Fitting an antibody to citrate lyase subunit beta

The starting design is an antibody Fv that sits against a mostly helical surface of citrate lyase subunit beta from Enterobacteriaceae. Structures and outcomes alike are computed, so every verdict on binding is a prediction rather than a measurement.

Target sequence: MNPRQIELLHQAYSPTRKEVEHAYEVIAAAEEAESRGLGVVSLNGKMIDGPIIDHARKVVALSASGIRD

Starting design: VH: EVQLVESGGGLIQPGGSLRLSCAASGLNLDKLILHWVRQAPGKGLEWVSVLFDENIIHYADSVKGRFTISRNNSKNTLYLQMNSLRAEDTAIYYCARGANGEFISWGQGTLVTVSS VL: DIQMTQSPSSVSASVGDRVTITCRASQGIEKKLAWYQQKPGKAPQLLIYAADNLASGVPPRFSGSGSGTDFTLTITSLQPEDFASYYCQQEYDYRSRTFGGGTKVEIK

Here is the predicted structure of the unmutated complex.
């Protein structure tokens, strides 16, 4: 894959600003639960599992390469 | 436990500038979502600003163009630079930790008084 | 911005009374509403999140209800330590966090 194809793929997969904001909220909920010694992360009355938290961290990491408005 | 301590409030004349600080402890700042929320004497709560990261920042309409939120991760401190201050900016300014749209931790507040 | 209209602005009540506070959003916000308690001279504290979930350590005499635009906070047996101001806040729009105007609960 050439450099231009890589850049186009990054633009196509870049998270939206709203998705990054939500991802930060998921991560913040997980950090709060951990700091309180809770075994479960809850967000707006819903349980959040490890895969959801892992996805949120990936969304934030992707945002370093660009954010779609 | 995450603790938040505001400082930098004081008496200032209209048109002046002031910088508030919010020192965080218990967790690194890059893992926190911090907001500024203010409360005029005898009045209700008014949201002012949020910083998600250096590229994702929001302000209330009443302060846009005059206030700037920022942070220094090495000092674990959030800032609010307030310029062109007005009498209606008089308030206790709270630093608040956001999670999932709500404010789960608050500092004690620092008083800003804007009067001639 | 989502406007939050809170009522009443104040209420005087006796220990043991049932107190009801309402909050109306200018648009549907699902169940994305928080309630805060603020005692005189203190910072606010989270009381209820997602309309009807009690925050950690909150006594069961507090409850929340509602969805969409209309929300209620109820204290079923008012205690002296419940003398405070109460605020609703919408959790729906991460870009601006609007509060209701507040309700001051005074003990007779």
């Amino acid at each position: 894959m050439n450099p231009r194809q890589i850049e186009l793929l990054h633009q196509a997969y870049s998270p939206t600003r709203k998705e990054v904001e939500h991802a930060y909220e998921v991560i913040a909920a997980a950090e709060e639960a951990e700091s309180r010694g809770l075994g479960v992360v809850s967000l707006n009355g819903k349980m959040i599992d490890g895969p959801i938290i892992d996805h949120a961290r990936k969304v934030v990491a992707l945002s370093a390469s660009g954010i779609r408005d | 436990e995450v603790q938040l301590v505001e400082s930098g409030g004081g008496l200032i004349q209209p048109g002046g500038s002031l910088r508030l600080s919010c020192a965080a402890s218990g967790l690194n700042l890059d893992k926190l979502i911090l907001h500024w929320v203010r409360q005029a004497p005898g009045k209700g709560l008014e949201w002012v600003s949020v910083l998600f990261d250096e590229n994702i920042i929001h302000y209330a309409d009443s302060v846009k163009g005059r206030f700037t939120i920022s942070r220094n991760n090495s000092k674990n401190t959030l800032y609010l630079q307030m310029n062109s201050l007005r009498a209606e900016d008089t308030a206790i300014y709270y630093c608040a930790r956001g999670a999932n749209g709500e404010f789960i931790s608050w500092g004690q507040g620092t008083l800003v008084t804007v009067s001639s | 911005d989502i406007q939050m209209t809170q009522s009443p602005s104040s209420v005087s009540a006796s220990v043991g009374d049932r107190v009801t506070i309402t909050c109306r959003a200018s648009q549907g916000i699902e169940k994305k509403l928080a309630w805060y308690q603020q005692k005189p001279g203190k910072a606010p504290q989270l009381l209820i999140y997602a309309a009807d979930n009690l925050a950690s350590g909150v006594p069961p005499r507090f409850s929340g209800s509602g969805s969409g635009t209309d929300f209620t906070l109820t204290i079923t047996s008012l205690q002296p330590e419940d003398f405070a101001s109460y605020y609703c806040q919408q959790e729906y729009d991460y870009r601006s966090r609007t509060f209701g105007g507040g309700t001051k609960v005074e003990i007779k």

Numbering is sequential along each chain. Heavy-chain Ile33, Phe52 and Ile56 cover a patch that includes target Val20, Glu21 and Tyr24. Heavy-chain Asp53 hydrogen-bonds to target Tyr24, and heavy-chain His58 to target Glu21. Target Glu25 meets the CDR-H3 backbone and forms a salt bridge with light-chain Arg97.

Problem: What does heavy-chain N55R, in CDR-H2, do to the starting design?

Solution: Predicted binding is improved. Arginine keeps the backbone hydrogen bond that asparagine makes to target Arg17, while also hydrogen-bonding to target Ser63 and resting against Ile67. Its longer reach probably explains the gain, and the mutation is carried forward.

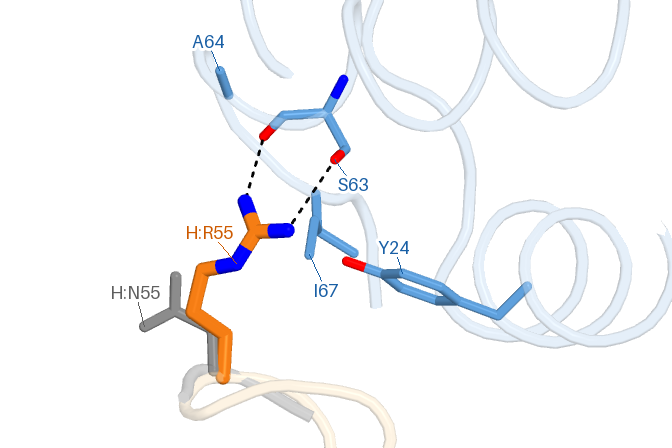
Heavy-chain N55R near target Tyr24, Ser63 and Ile67, with the old side chain gray, the new one orange and target residues blue. Only one of the repeated predictions is pictured each time, with dashes for its possible hydrogen bonds; the text follows the consensus of the predictions, so the two can differ.

Problem: How does light-chain Y94F, in CDR-L3, compare with the best design so far?

Solution: Predicted binding is essentially unchanged. The ring still lies against target His22 and Glu25, so the lost hydroxyl bond to His22 appears to contribute little. Tyrosine stays.

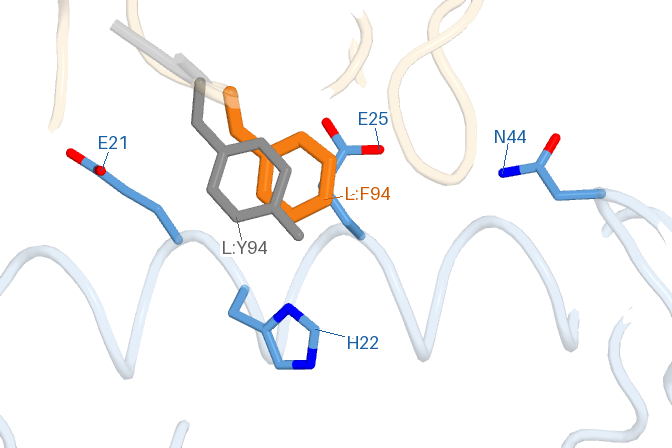
Light-chain Y94F near target Glu21, His22 and Glu25.

Problem: What follows from pairing heavy-chain I56L in CDR-H2 with R97L in CDR-H3?

Solution: The variant ranks lower and is set aside. Beforehand, Ile56 touches target Val20, Glu21 and Ile67, and heavy-chain Arg97 forms a salt bridge with target Glu32. Leucine cannot supply that charge, but the variant cannot be placed reliably on the target, so the cause is uncertain.

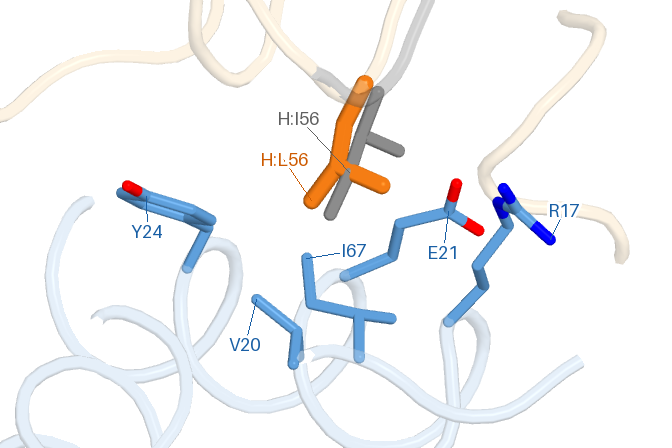
Heavy-chain I56L with target Val20, Glu21 and Ile67.

Problem: What happens when heavy-chain G98S adds a side chain in CDR-H3?

Solution: The modelled interface improves. Glycine only grazes target Ala28, whereas serine hydrogen-bonds to target Glu25, as the backbone of heavy-chain Ala99 now does too. Better pairing of that carboxylate seems to outweigh contacts lost elsewhere, and serine is kept.

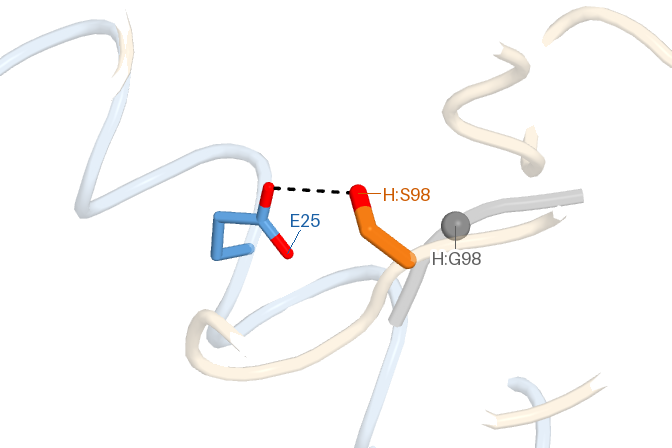
Heavy-chain G98S beside target Glu25.

Problem: How do heavy-chain K31N, F52K and H58N fare with the light-chain framework mutation Y49D?

Solution: They come out far behind in the prediction and are dropped. Heavy-chain Lys52 gains a salt bridge to target Glu25, but Asn31 loses the one to target Glu31, and Asn58 loses the hydrogen bond to target Glu21. Light-chain Asp49 gives up tyrosine's hold on target Asn44 and Lys46. These losses plausibly outweigh the new charge pair.

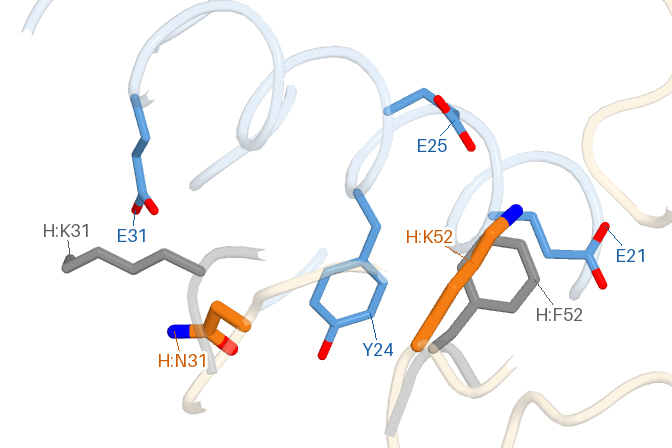
Heavy-chain F52K and K31N near target Glu21, Tyr24, Glu25 and Glu31.

Problem: What is the effect of heavy-chain I56F alone?

Solution: Predicted binding is reduced, so isoleucine stays. Phenylalanine touches the same target residues and adds Arg17, so the contacts do not explain the drop. A flat ring may fit less comfortably than a branched side chain.

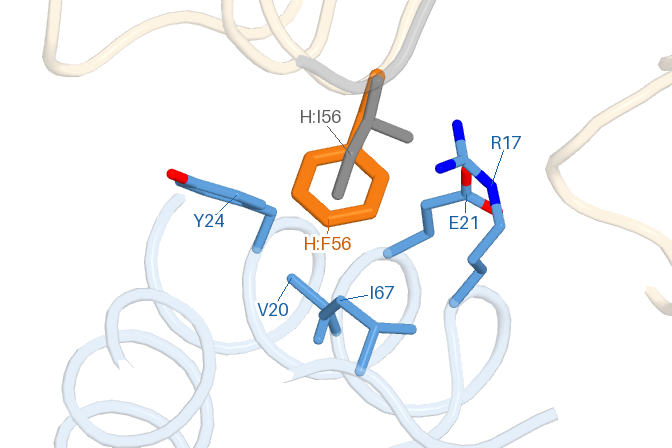
Heavy-chain I56F among target Arg17, Val20, Glu21 and Ile67.

Problem: Where does a variant with heavy-chain L32N and G101Y plus light-chain K31S and Y94S rank?

Solution: It ranks higher and becomes the best design so far. Heavy-chain Tyr101 retains glycine's backbone bond to target Glu25, lies against His22 and Glu25, and hydrogen-bonds to His22. It thus takes over much of the role of light-chain Tyr94, whose replacement serine bonds to target Glu21. The other mutations make little or no contact. This handover between loops may explain the gain, though no mutation is isolated.

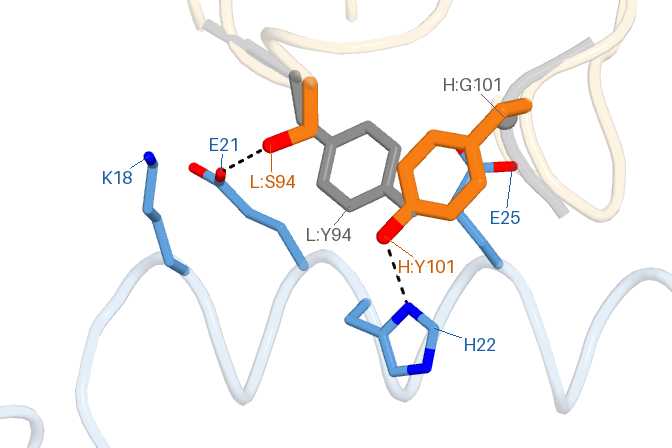
Light-chain Y94S and heavy-chain G101Y near target Glu21, His22 and Glu25.

Problem: How does the interface respond to heavy-chain I33Y in CDR-H1?

Solution: The modelled interface deteriorates sharply, and isoleucine is retained. It sits against target Tyr24 and Glu25, while tyrosine trades the Glu25 contact for Ala28. The larger ring probably suits this central spot poorly.

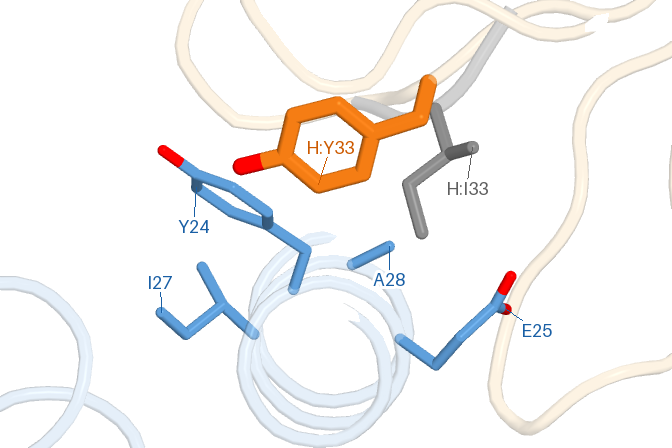
Heavy-chain I33Y beside target Tyr24, Glu25 and Ala28.

Problem: What comes of heavy-chain I33V, S98Y and Y101L with light-chain Y49L?

Solution: The combination is predicted to be damaging and is discarded. Heavy-chain Val33 keeps isoleucine's partners, and light-chain Leu49 touches target Asn44 instead of Lys46. Heavy-chain positions 98, 100 and 101 lose their hydrogen bonds to target Glu25, and Leu101 leaves target His22 for Leu43 and Asn44. Dismantling that network is a likely cause.

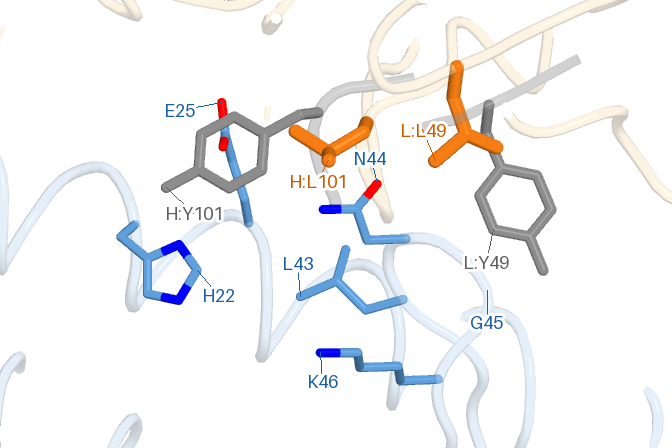
Heavy-chain Y101L and light-chain Y49L near target His22, Glu25, Asn44 and Lys46.

Problem: What about heavy-chain I56Y, H58Y and N100M with light-chain A55S?

Solution: This variant comes out behind in the prediction and is not kept. Heavy-chain Met100 preserves the backbone bonds to target Glu25 and spreads over Val26, Ala29, Lys46 and Ile48. Heavy-chain Tyr58 still bonds to target Glu21, and light-chain Ser55 gains a bond to target Asn44. However, heavy-chain Tyr56 loses target Glu21 and Ile67, and light-chain Arg95 nears the like-charged target Arg17. Either could offset the added contacts.

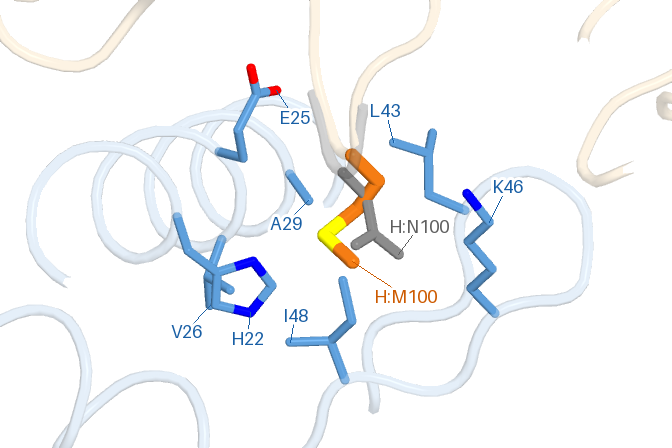
Heavy-chain N100M among target Glu25, Val26, Ala29, Lys46 and Ile48.

Problem: How do heavy-chain K31Q, F52I and I56Q perform alongside light-chain R97S?

Solution: Predicted binding is greatly reduced, and none is adopted. No dependable bound arrangement emerges, so the new contacts are unknown. The mutations remove the light-chain charge paired with target Glu25 and alter side chains covering target Val20, Glu21, Tyr24 and Glu31, any of which could matter.

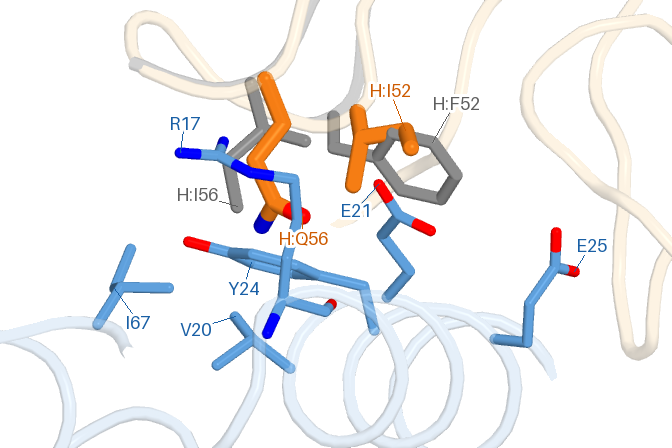
Heavy-chain I56Q and F52I, laid onto the earlier design's pose, near target Val20, Glu21 and Tyr24.

Problem: What do heavy-chain I33V, I56T, S98A and I104Y do together?

Solution: The variant ranks much lower and is left behind. Val33 holds the same partners, but Thr56 loses target Val20 and Ile67, and Ala98 lacks the hydroxyl that bonds to target Glu25. Position 104 moves from target Glu32 to Leu43 and Asn44. The lost hydrophobic contact and hydrogen bond are plausible causes.

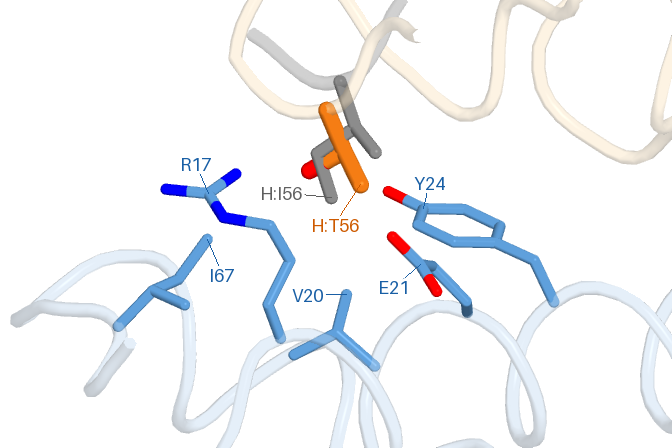
Heavy-chain I56T near target Val20, Glu21 and Ile67.

Problem: What does heavy-chain D30G, in CDR-H1, do?

Solution: It is predicted to be tolerated, with no clear gain, and is not taken up here. Neither residue touches the target consistently, and losing the contact between heavy-chain Lys31 and target Glu31 appears to cost little.

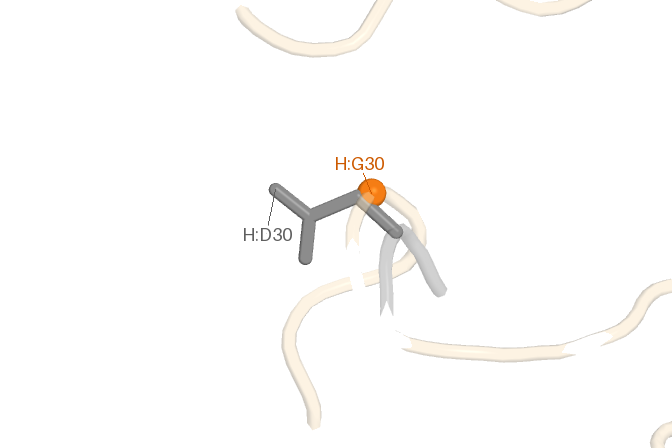
Heavy-chain D30G, with no target residue close enough to draw.

Problem: What if heavy-chain D30G comes with light-chain R95E in CDR-L3?

Solution: The pair comes out ahead in the prediction and is kept. Since D30G alone is neutral, R95E probably drives the gain. Arginine only brushes target Glu21, whereas glutamate rests against Lys18 and Glu21, and light-chain Asp93 gains a salt bridge to target Lys18. A more negative loop seems to suit that lysine, despite the like charge of Glu21.

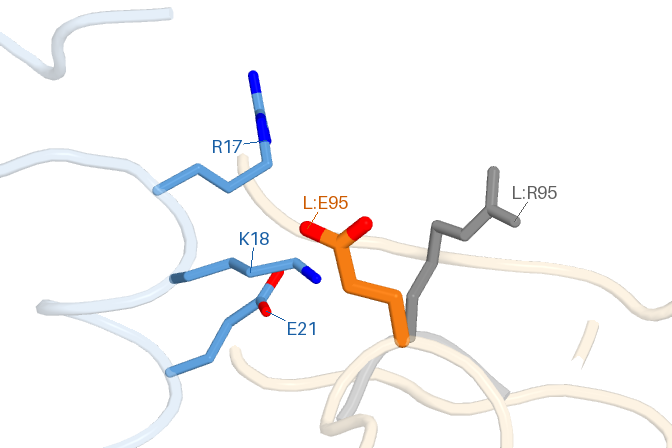
Light-chain R95E beside target Arg17, Lys18 and Glu21.

Problem: How do heavy-chain F52M and A99L affect the best design so far?

Solution: They are predicted to be strongly damaging and are rejected. Met52 loses phenylalanine's contact with target Glu25, while Leu99 adds target Glu32 to alanine's partners, Ala28 and Ala29. The antibody shifts, breaking hydrogen bonds from heavy-chain Ser98 and Asn100 to target Glu25 and from Tyr101 to target His22. Leucine may wedge the loop away, though the missing ring could also be responsible.

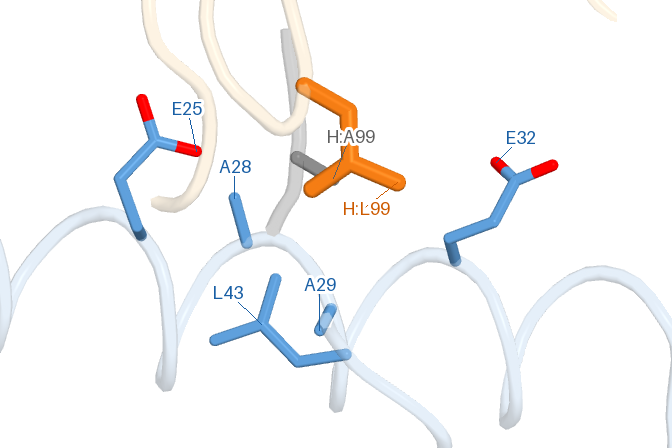
Heavy-chain A99L near target Glu25, Ala28, Ala29 and Glu32.

The best design overall carries heavy-chain D30G, L32N, N55R, G98S and G101Y with light-chain K31S, Y94S and R95E. It ranks far higher than the start, and its interface is predicted with moderate confidence.

Final design: VH: EVQLVESGGGLIQPGGSLRLSCAASGLNLGKNILHWVRQAPGKGLEWVSVLFDERIIHYADSVKGRFTISRNNSKNTLYLQMNSLRAEDTAIYYCARSANYEFISWGQGTLVTVSS VL: DIQMTQSPSSVSASVGDRVTITCRASQGIESKLAWYQQKPGKAPQLLIYAADNLASGVPPRFSGSGSGTDFTLTITSLQPEDFASYYCQQEYDSESRTFGGGTKVEIK

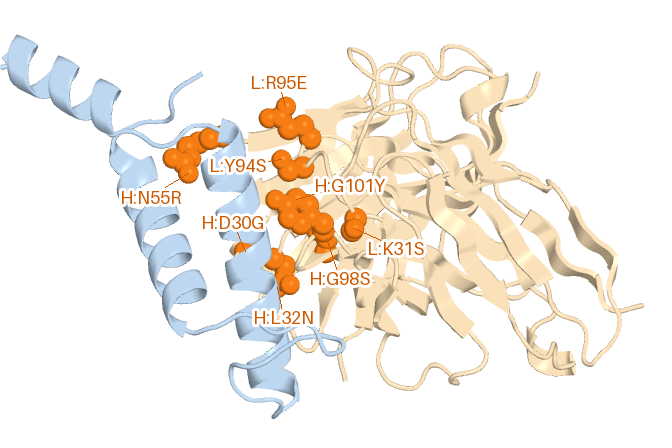
The final complex, with the target pale blue, the binder pale orange and side chains that differ from the start as orange spheres.

The predictions favor a binder that surrounds target Glu25 with polar partners: a small hydroxyl at heavy-chain Ser98, the CDR-H3 backbone and the positive charge of light-chain Arg97. Heavy-chain Tyr101 offers a ring and a hydrogen bond to target His22, while heavy-chain His58 and light-chain Ser94 bond to target Glu21. Further out, they favor a long heavy-chain Arg55 reaching target Ser63 and an acidic CDR-L3 near target Lys18.

For packing along the helix, the predictions prefer branched heavy-chain Ile33 and Ile56, and probably aromatic Phe52 and small Ala99, which are varied only in combinations. They argue against aromatic rings at heavy-chain positions 33 and 56, and against trading the hydrogen bonds around target Glu25 for extra contact elsewhere.